Mutations at the interface of an antibody Fv with the repressor YtrA

The target is the HTH-type transcriptional repressor YtrA, from the Terrabacteria group: MYVDFEAGIPIWMQLVDEFTRRIVSGAWAPGARVPSVRELAAELGVNPNTAQRALAELERRELCRTERTAGRFITDSAERVDALRIELAQLSADDYIRAARGLGLTHEQAQQLITSSWHSYDLNPEGR

The starting antibody Fv is: VH: EVKLVESEGGLVQPGSSMKFSCTASGFTIEGYRMAWVRQVPGKGLEWVANIGADGDRTDYLDSLKSRFIISRDNAKNILYLQMSSLKSEDTATYYCARSSFFIKLKYWGQGTTLTVSS VL: DIVMTQSQKFMSTSVGDRVSVTCKASQNVFNFLAWYQQKPGQSPKALIYSASRRHSGVPDRFTGSGSGTDFTLTINNVQSEDLAYFCQQYDNYPYTFGGGTKLEIK

Here is the predicted structure of the unmutated complex.
């Protein structure tokens, strides 16, 4: 799966976003081994130094850790991953709320739209 | 609702020790990095200390690291700042804060004032 | 340590005006920059993160811009309660703050 990189934003910052999505989605499960810098650079078509920079940022955020000679691992803390998931979801919720208020929706209308739309995903699940 | 409440401040003499606590409600501090930030009268804001989500990693303002200790009790949902050998320049309002991934310091306590004066 | 400089400590303005508060970093901090508002007797309130993204509930009259070393907070339609504004970098610890800019409302 390729990331469609946007011009004008440093590639390593876009990699941080992609890796963060992998962690919250469970594609990179808590405690799992992270692919090597070289494997990620090849997968994503980026310079290894760029991948390393992104992984260093994940470590600064306490989303992964380096274990000497054993490699790099996703945090074991389910609480840390849950906190991250909630913060990401809140960013999307804020965008929705601003848009809904801008269109003049009431609180009740905005809530009902979420409920009905959620059920549409139950009837049309994403492929695996 | 996320809420952070610092313990009562006070007036102390130079050389004294003091411990602030910060009680969190509306979330569990487990999973979050926590911080202390102080506002020195006339001088502005300083980031005093961080503590990692599991308590293993701590960072301090270099000038404070020999005298200040940040700690957490995840079971009680409380963040602490232990301050020793207090000096007049430690006079400030101290804020408890939750560090976030993208928004940094969205959640601040109401602040508690320490005055160190002879 | 990364030094954050807000060259204007005070700025005179009037209700309804447009004001630009500047902040300069001593080295590249990319877009890892936040803006805070503080009213007397209150804790700082987060306005902007990632240099240009508004926090939830922050009105559109607050706009952040810039990247790298030079950053601007633009305040449209200044209100009588607008008081002090601080920038902060969070690229590298310690996450340093600017000295602040206080609006003097006339």
């Amino acid at each position: 799966m390729y990331v469609d990189f946007e011009a004008g934003i440093p590639i390593w910052m876009q990699l941080v976003d992609e890796f963060t999505r992998r962690i919250v989605s469970g594609a990179w499960a808590p405690g799992a081994r992270v692919p090597s810098v070289r494997e990620l650079a090849a997968e994503l078509g980026v310079n290894p130094n760029t991948a390393q920079r992104a992984l260093a940022e994940l470590e600064r955020r306490e989303l992964c850790r380096t274990e000497r000679t054993a490699g790099r691992f996703i945090t074991d803390s389910a609480e840390r991953v849950d906190a991250l998931r909630i913060e990401l979801a809140q960013l999307s919720a804020d965008d929705y709320i601003r848009a809904a208020r801008g269109l003049g929706l009431t609180h009740e209308q905005a809530q009902q739209l979420i409920t009905s739309s959620w059920h549409s995903y139950d009837l049309n699940p994403e492929g695996r | 609702e996320v809420k952070l409440v610092e313990s009562e401040g006070g007036l102390v003499q130079p050389g004294s020790s003091m411990k602030f606590s910060c009680t969190a409600s509306g979330f569990t501090i487990e999973g979050y990095r926590m911080a202390w930030v102080r506002q020195v009268p006339g001088k502005g804001l300083e980031w005093v200390a961080n503590i990692g989500a599991d308590g293993d990693r701590t960072d301090y303002l270099d000038s404070l690291k020999s005298r200040f200790i940040i700690s957490r009790d995840n079971a009680k949902n409380i963040l602490y700042l232990q301050m020793s050998s207090l000096k007049s320049e430690d006079t400030a309002t101290y804020y408890c804060a939750r560090s976030s991934f993208f928004i940094k310091l969205k959640y601040w306590g109401q602040g508690t004032t320490l005055t160190v004066s002879s | 340590d990364i030094v954050m400089t807000q060259s204007q400590k005070f700025m005179s303005t009037s209700v309804g005006d447009r004001v630009s508060v500047t902040c300069k970093a001593s080295q590249n901090v990319f877009n890892f920059l936040a803006w805070y508002q503080q009213k007397p007797g209150q804790s700082p309130k987060a306005l902007i993160y990632s240099a240009s993204r508004r926090h939830s509930g922050v009105p559109d009259r607050f706009t952040g811009s810039g990247s790298g070393t030079d950053f601007t907070l633009t305040i449209n339609n200044v209100q009588s309660e607008d008081l002090a504004y601080f920038c902060q970098q969070y690229d590298n610890y310690p996450y340093t703050f600017g000295g602040g800019t206080k609006l003097e409302i006339k």

The site is mostly helical, offering hydrophobic surface at Trp12 and Met13 and around Leu63, Ala83 and Leu84, among charged residues such as Arg60, Glu62, Arg80 and Glu87. Target residues carry no prefix, while H: and L: mark the antibody's heavy and light chains, each numbered sequentially. Every structure, gain, loss and neutral effect is a computational estimate, not a measurement. Each mutant is built on and compared with the best design so far, called the reference.

With H:p.Glu30Gln/H:p.Gly52Gln/H:p.Phe101Arg, the modelled interface deteriorates sharply. No reliable pose emerges. H:Phe101 ordinarily rests against Leu63, Arg80, Ala83, Leu84 and Glu87, and a charge probably suits this partly hydrophobic patch poorly, although the other mutations may contribute.

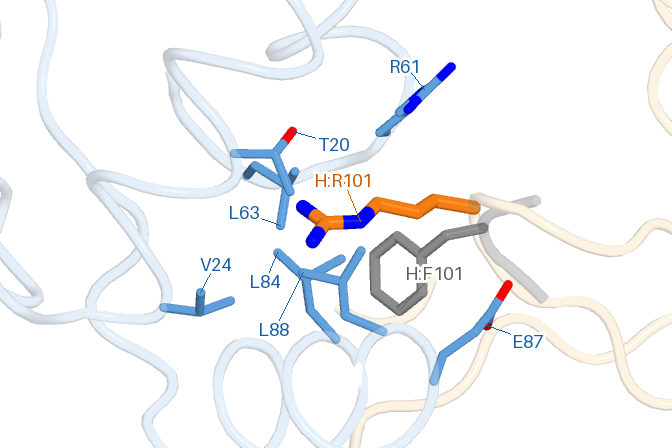
H:p.Phe101Arg laid onto the reference pose near Leu63, Leu84 and Glu87, with the old side chain gray, the new orange and target residues blue. Dashes in these pictures mark polar contacts in a single prediction; the text follows the consensus of the predictions, so the two can differ.

H:p.Tyr32Phe/H:p.Phe102Trp/L:p.Phe32Trp also brings a large deterioration, leaving the antibody's placement uncertain. In the reference, H:Tyr32 meets Ala83, H:Phe102 lies along Leu84, Glu87, Leu88 and Leu91, and L:Phe32 covers Trp12 and Met13. The tryptophans may be too bulky for these positions.

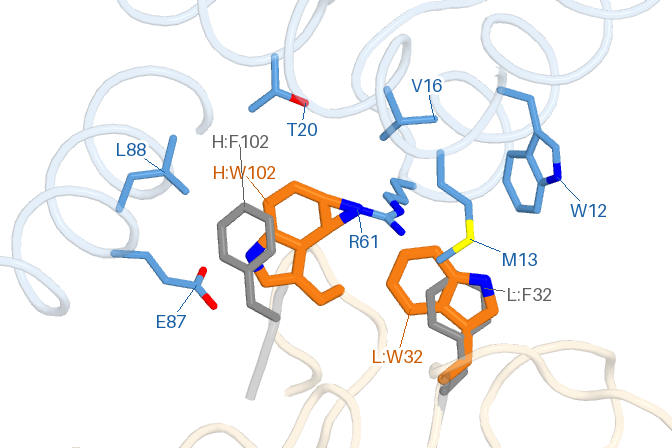
H:p.Phe102Trp/L:p.Phe32Trp with Trp12, Met13, Glu87 and Leu88.

For H:p.Ile103Met/L:p.Phe32Leu/L:p.Tyr95Leu, the modelled interface deteriorates. H:Met103 gains contact with Arg60, but L:Leu32 only grazes Trp12 and Met13, and L:Leu95 lacks the hydroxyl for tyrosine's hydrogen bond to Arg60. The light-chain losses plausibly outweigh the gain.

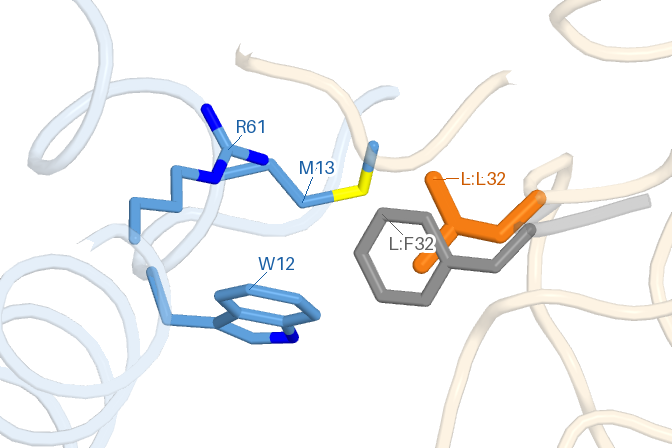
L:p.Phe32Leu beside Trp12, Met13 and Arg61.

The mutant H:p.Gly31Arg/H:p.Phe101Ser/L:p.Arg53Lys deteriorates severely and yields no dependable pose. Serine cannot supply the broad packing surface of H:Phe101, a likely cause that cannot be separated from the accompanying mutations.

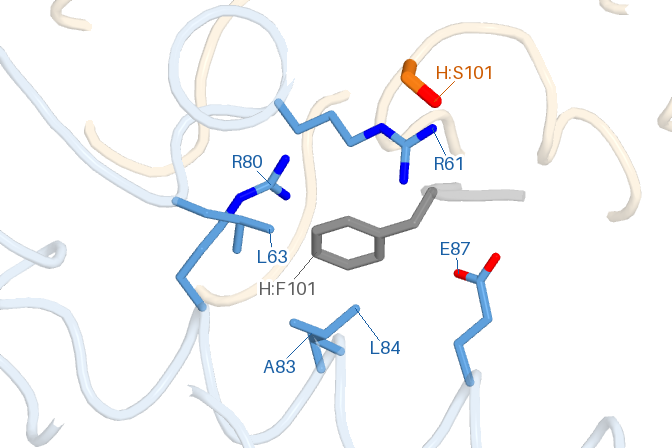
H:p.Phe101Ser laid onto the reference pose, near Leu63, Ala83 and Leu84.

L:p.Phe32Val alone makes the modelled interface deteriorate greatly. The complex cannot be placed with confidence, perhaps because short, branched valine fails to reach Trp12 and Met13 as the ring does.

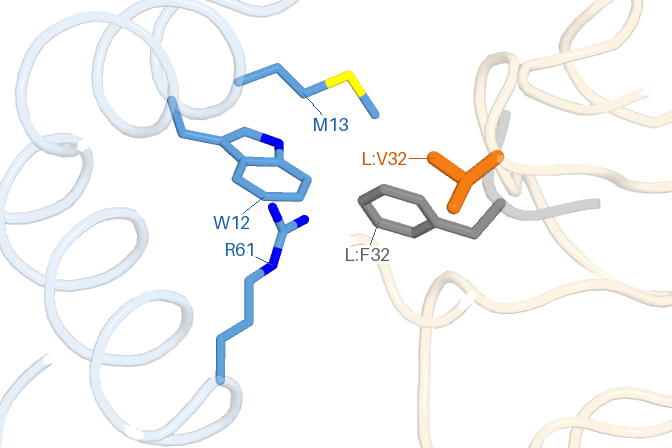
L:p.Phe32Val with Trp12, Met13 and Arg61.

After H:p.Ser100Met, the deterioration is again large and the pose unresolved. The serine only brushes Glu87, so lost contacts explain little; there may be no room for a long side chain.

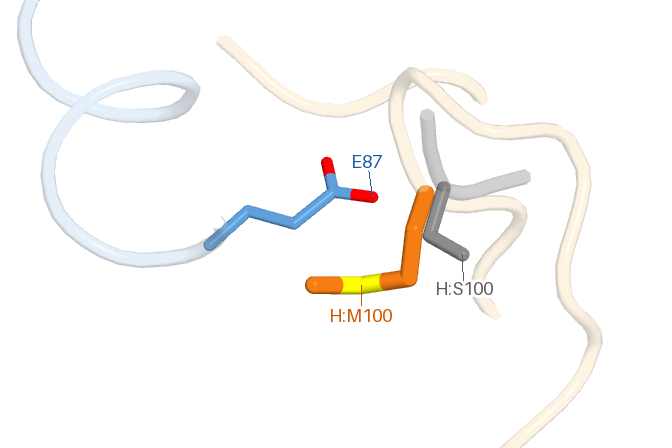
H:p.Ser100Met next to Glu87.

With H:p.Gly31Leu/H:p.Phe102Ser/L:p.Asn31Leu, the modelled interface improves, and this mutant becomes the reference. H:Leu31 lies against Glu79 and Arg80, where glycine offers only a backbone hydrogen bond to Arg80, and L:Leu31 turns a marginal contact with Met13 into hydrophobic packing. L:Ser56 also gains a hydrogen bond to Asp94. These gains seem to offset the extensive packing given up by H:Ser102, which scarcely reaches Arg61 and Glu87, but no single mutation can be credited.

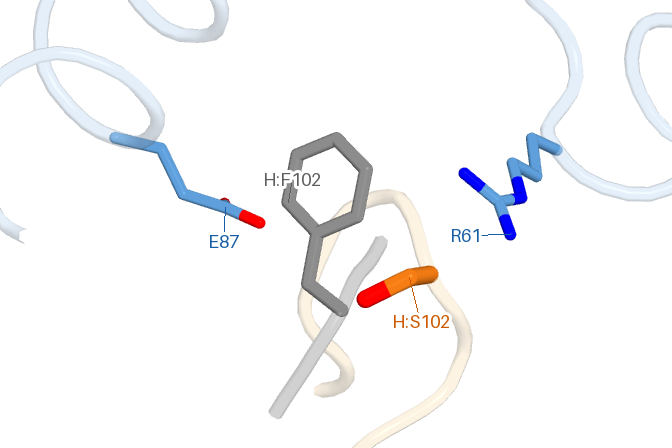
H:p.Phe102Ser near Arg61 and Glu87, with the old binder laid onto the new pose.

L:p.Phe32Leu, now on its own, improves the modelled interface and is carried forward. Leucine keeps phenylalanine's contact with Trp12, while L:Phe30 gains one with Pro10, suggesting that the smaller residue lets the loop settle differently. Its earlier appearance in a poorer mutant involves other mutations and another background, either of which could explain the contrast.

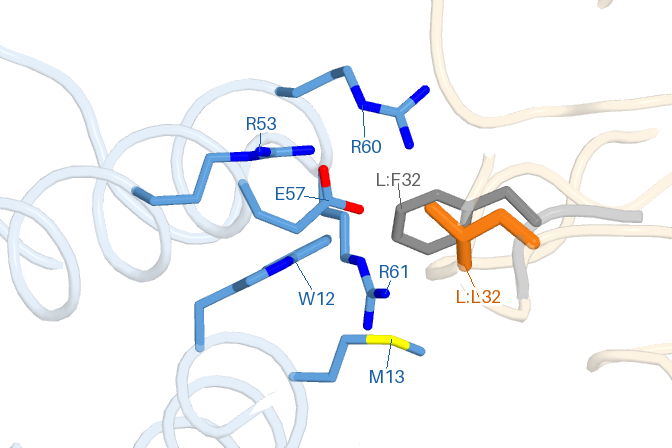
L:p.Phe32Leu among Trp12, Met13, Arg53 and Arg60.

Under H:p.Leu31Tyr/H:p.Gly52Gln/H:p.Ile103Met, the modelled interface deteriorates markedly. H:Tyr31 still meets Glu79 and Arg80 but loses a backbone hydrogen bond to the latter, and H:Met103 keeps Arg60 while releasing Arg61. H:Gln52 adds contact with Glu62, though replacing glycine may strain the loop. These modest changes only partly explain so large a decline.

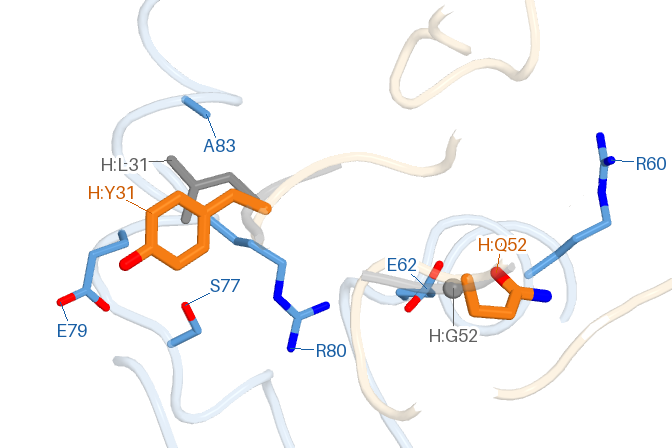
H:p.Leu31Tyr/H:p.Gly52Gln with Glu62, Glu79 and Arg80.

H:p.Arg57Tyr/L:p.Leu31Tyr/L:p.Tyr90Trp causes a steep deterioration. Leucine's packing against Ile9 and Met13 dwindles to a glancing contact between L:Tyr31 and Met13, and the backbone hydrogen bond from L:Tyr90 to Arg60 disappears. Neither L:Trp90 nor H:Tyr57 engages the target consistently, so the added aromatic bulk appears unproductive.

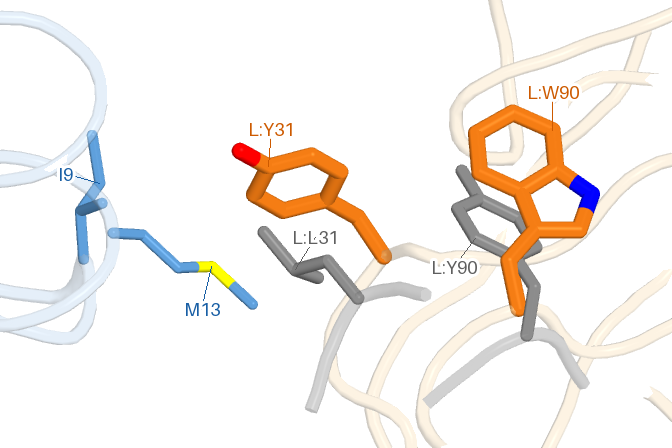
L:p.Leu31Tyr/L:p.Tyr90Trp with Ile9 and Met13.

In H:p.Leu31Thr/H:p.Arg33Met/H:p.Phe101Tyr, the modelled interface deteriorates. Uncharged H:Met33 touches Glu62 but forfeits arginine's salt bridge to it and its hydrogen bond to the Arg60 backbone. H:Thr31 and H:Tyr101 retain most packing yet lose backbone hydrogen bonds to Arg80 and Glu87, respectively. A new salt bridge from H:Lys104 to Glu87 apparently cannot compensate.

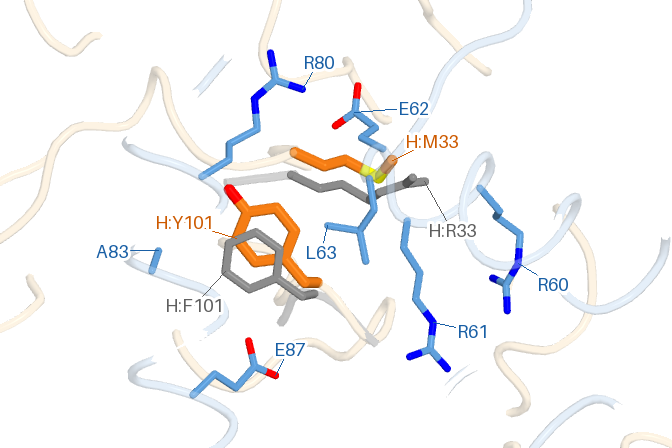
H:p.Arg33Met/H:p.Phe101Tyr with Arg60, Glu62, Leu63 and Glu87.

L:p.Leu31Phe/L:p.Ser56Gly/L:p.Tyr90Trp likewise leads to deterioration. L:Phe31 keeps Met13 and exchanges Ile9 for Pro10, but L:Gly56 has no hydroxyl for Asp94, and L:Trp90 again lacks the backbone bond to Arg60. The salt bridge between H:Arg33 and Glu62 also goes, hinting at a wider shift.

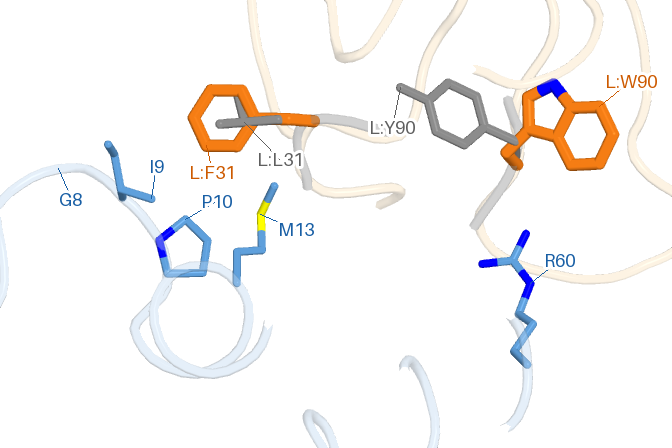
L:p.Leu31Phe/L:p.Tyr90Trp with Ile9, Pro10, Met13 and Arg60.

For H:p.Arg33Lys/H:p.Lys104Pro/L:p.Phe30Asp, the modelled interface improves, and all three mutations enter the reference. L:Asp30 stays against Pro10 and trades ring packing with Trp12 and Arg53 for a hydrogen bond to Trp12; its negative charge may also suit nearby Arg53. H:Lys33 preserves the bond to the Arg60 backbone and touches Glu62, though without the salt bridge. Neither H:Lys104 nor H:Pro104 makes lasting target contact, and the individual contributions remain unknown.

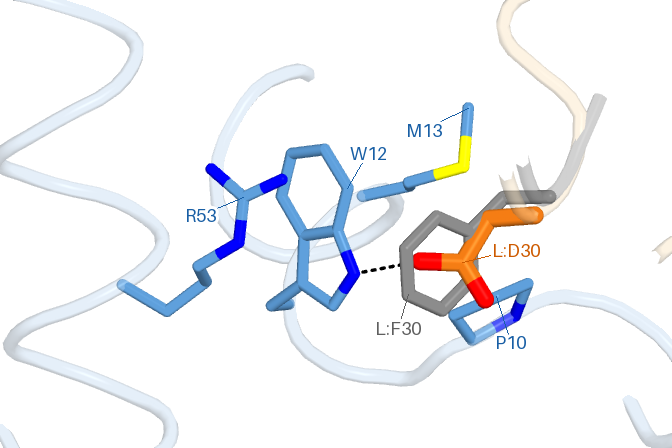
L:p.Phe30Asp beside Pro10, Trp12 and Arg53.

H:p.Glu30Asp leaves the modelled interface essentially unchanged and is not retained. Both acids merely skim Arg80, which probably explains why their length matters little.

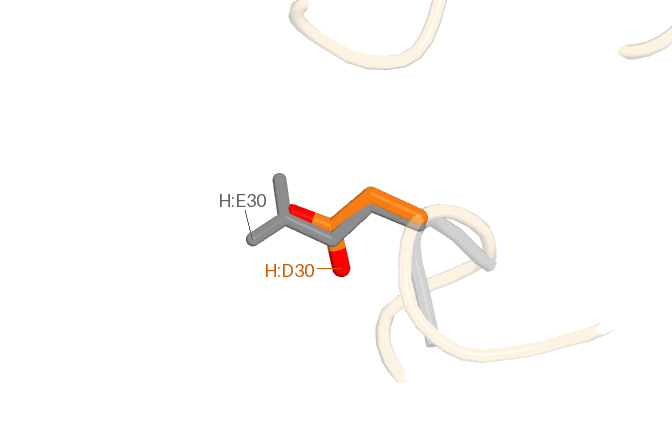
H:p.Glu30Asp, with no target residue close enough to be drawn.

With H:p.Lys33Gln/H:p.Asp56Met/L:p.Leu31Ile, the modelled interface deteriorates. H:Gln33 and L:Ile31 keep their predecessors' contacts, and H:Met56 removes an acid from beside Glu62, so direct contacts do not explain the result. However, H:Asp54 loses its salt bridge to Arg80 and now lies near Glu62, a repulsion that losing the lysine's charge may aggravate.

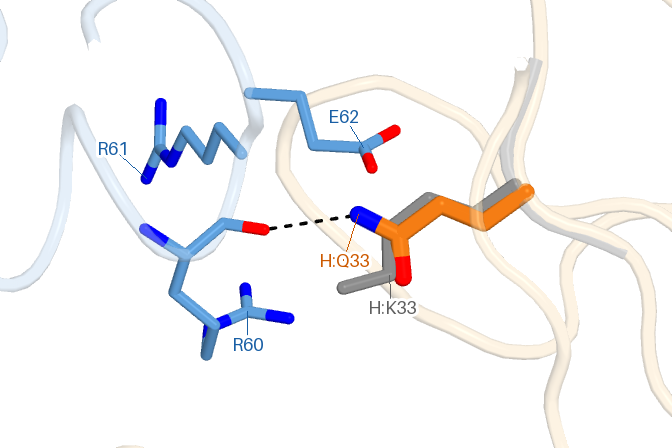
H:p.Lys33Gln with Arg60, Arg61 and Glu62.

The best design overall combines H:p.Gly31Leu/H:p.Arg33Lys/H:p.Phe102Ser/H:p.Lys104Pro with L:p.Phe30Asp/L:p.Asn31Leu/L:p.Phe32Leu. Its interface is confidently modelled and greatly improved over the start.

Its sequence is: VH: EVKLVESEGGLVQPGSSMKFSCTASGFTIELYKMAWVRQVPGKGLEWVANIGADGDRTDYLDSLKSRFIISRDNAKNILYLQMSSLKSEDTATYYCARSSFSIPLKYWGQGTTLTVSS VL: DIVMTQSQKFMSTSVGDRVSVTCKASQNVDLLLAWYQQKPGQSPKALIYSASRRHSGVPDRFTGSGSGTDFTLTINNVQSEDLAYFCQQYDNYPYTFGGGTKLEIK

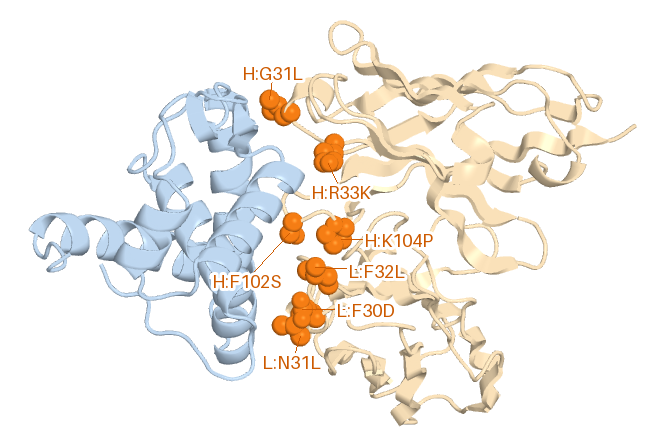
The final complex, with the target pale blue, the binder pale orange and side chains differing from the start as orange spheres.

The predictions favor a binder that covers both hydrophobic patches and satisfies the charges around them. H:Phe101 occupies the patch at Leu63, Ala83 and Leu84, while H:Leu31 leans on Glu79. At the other patch, medium-sized aliphatic side chains, L:Leu31 and L:Leu32, cover Pro10, Trp12 and Met13, and L:Asp30 hydrogen-bonds to Trp12. Arg60 is held by packing from H:Ile103 and by hydrogen bonds with H:Lys33, L:Tyr95 and the L:Tyr90 backbone. Charge is best matched, with basic H:Lys33 beside Glu62, and acidic H:Asp54 and L:Asp91 opposite Arg80 and Arg53.

The clearest residues to avoid are L:Val32 and H:Met100, each disfavored alone in the starting design. On the weaker evidence of combined mutations, the predictions also argue against replacing H:Phe101, enlarging H:Gly52 or L:Tyr90, neutralizing H:Lys33, or exchanging L:Leu31 for an aromatic residue.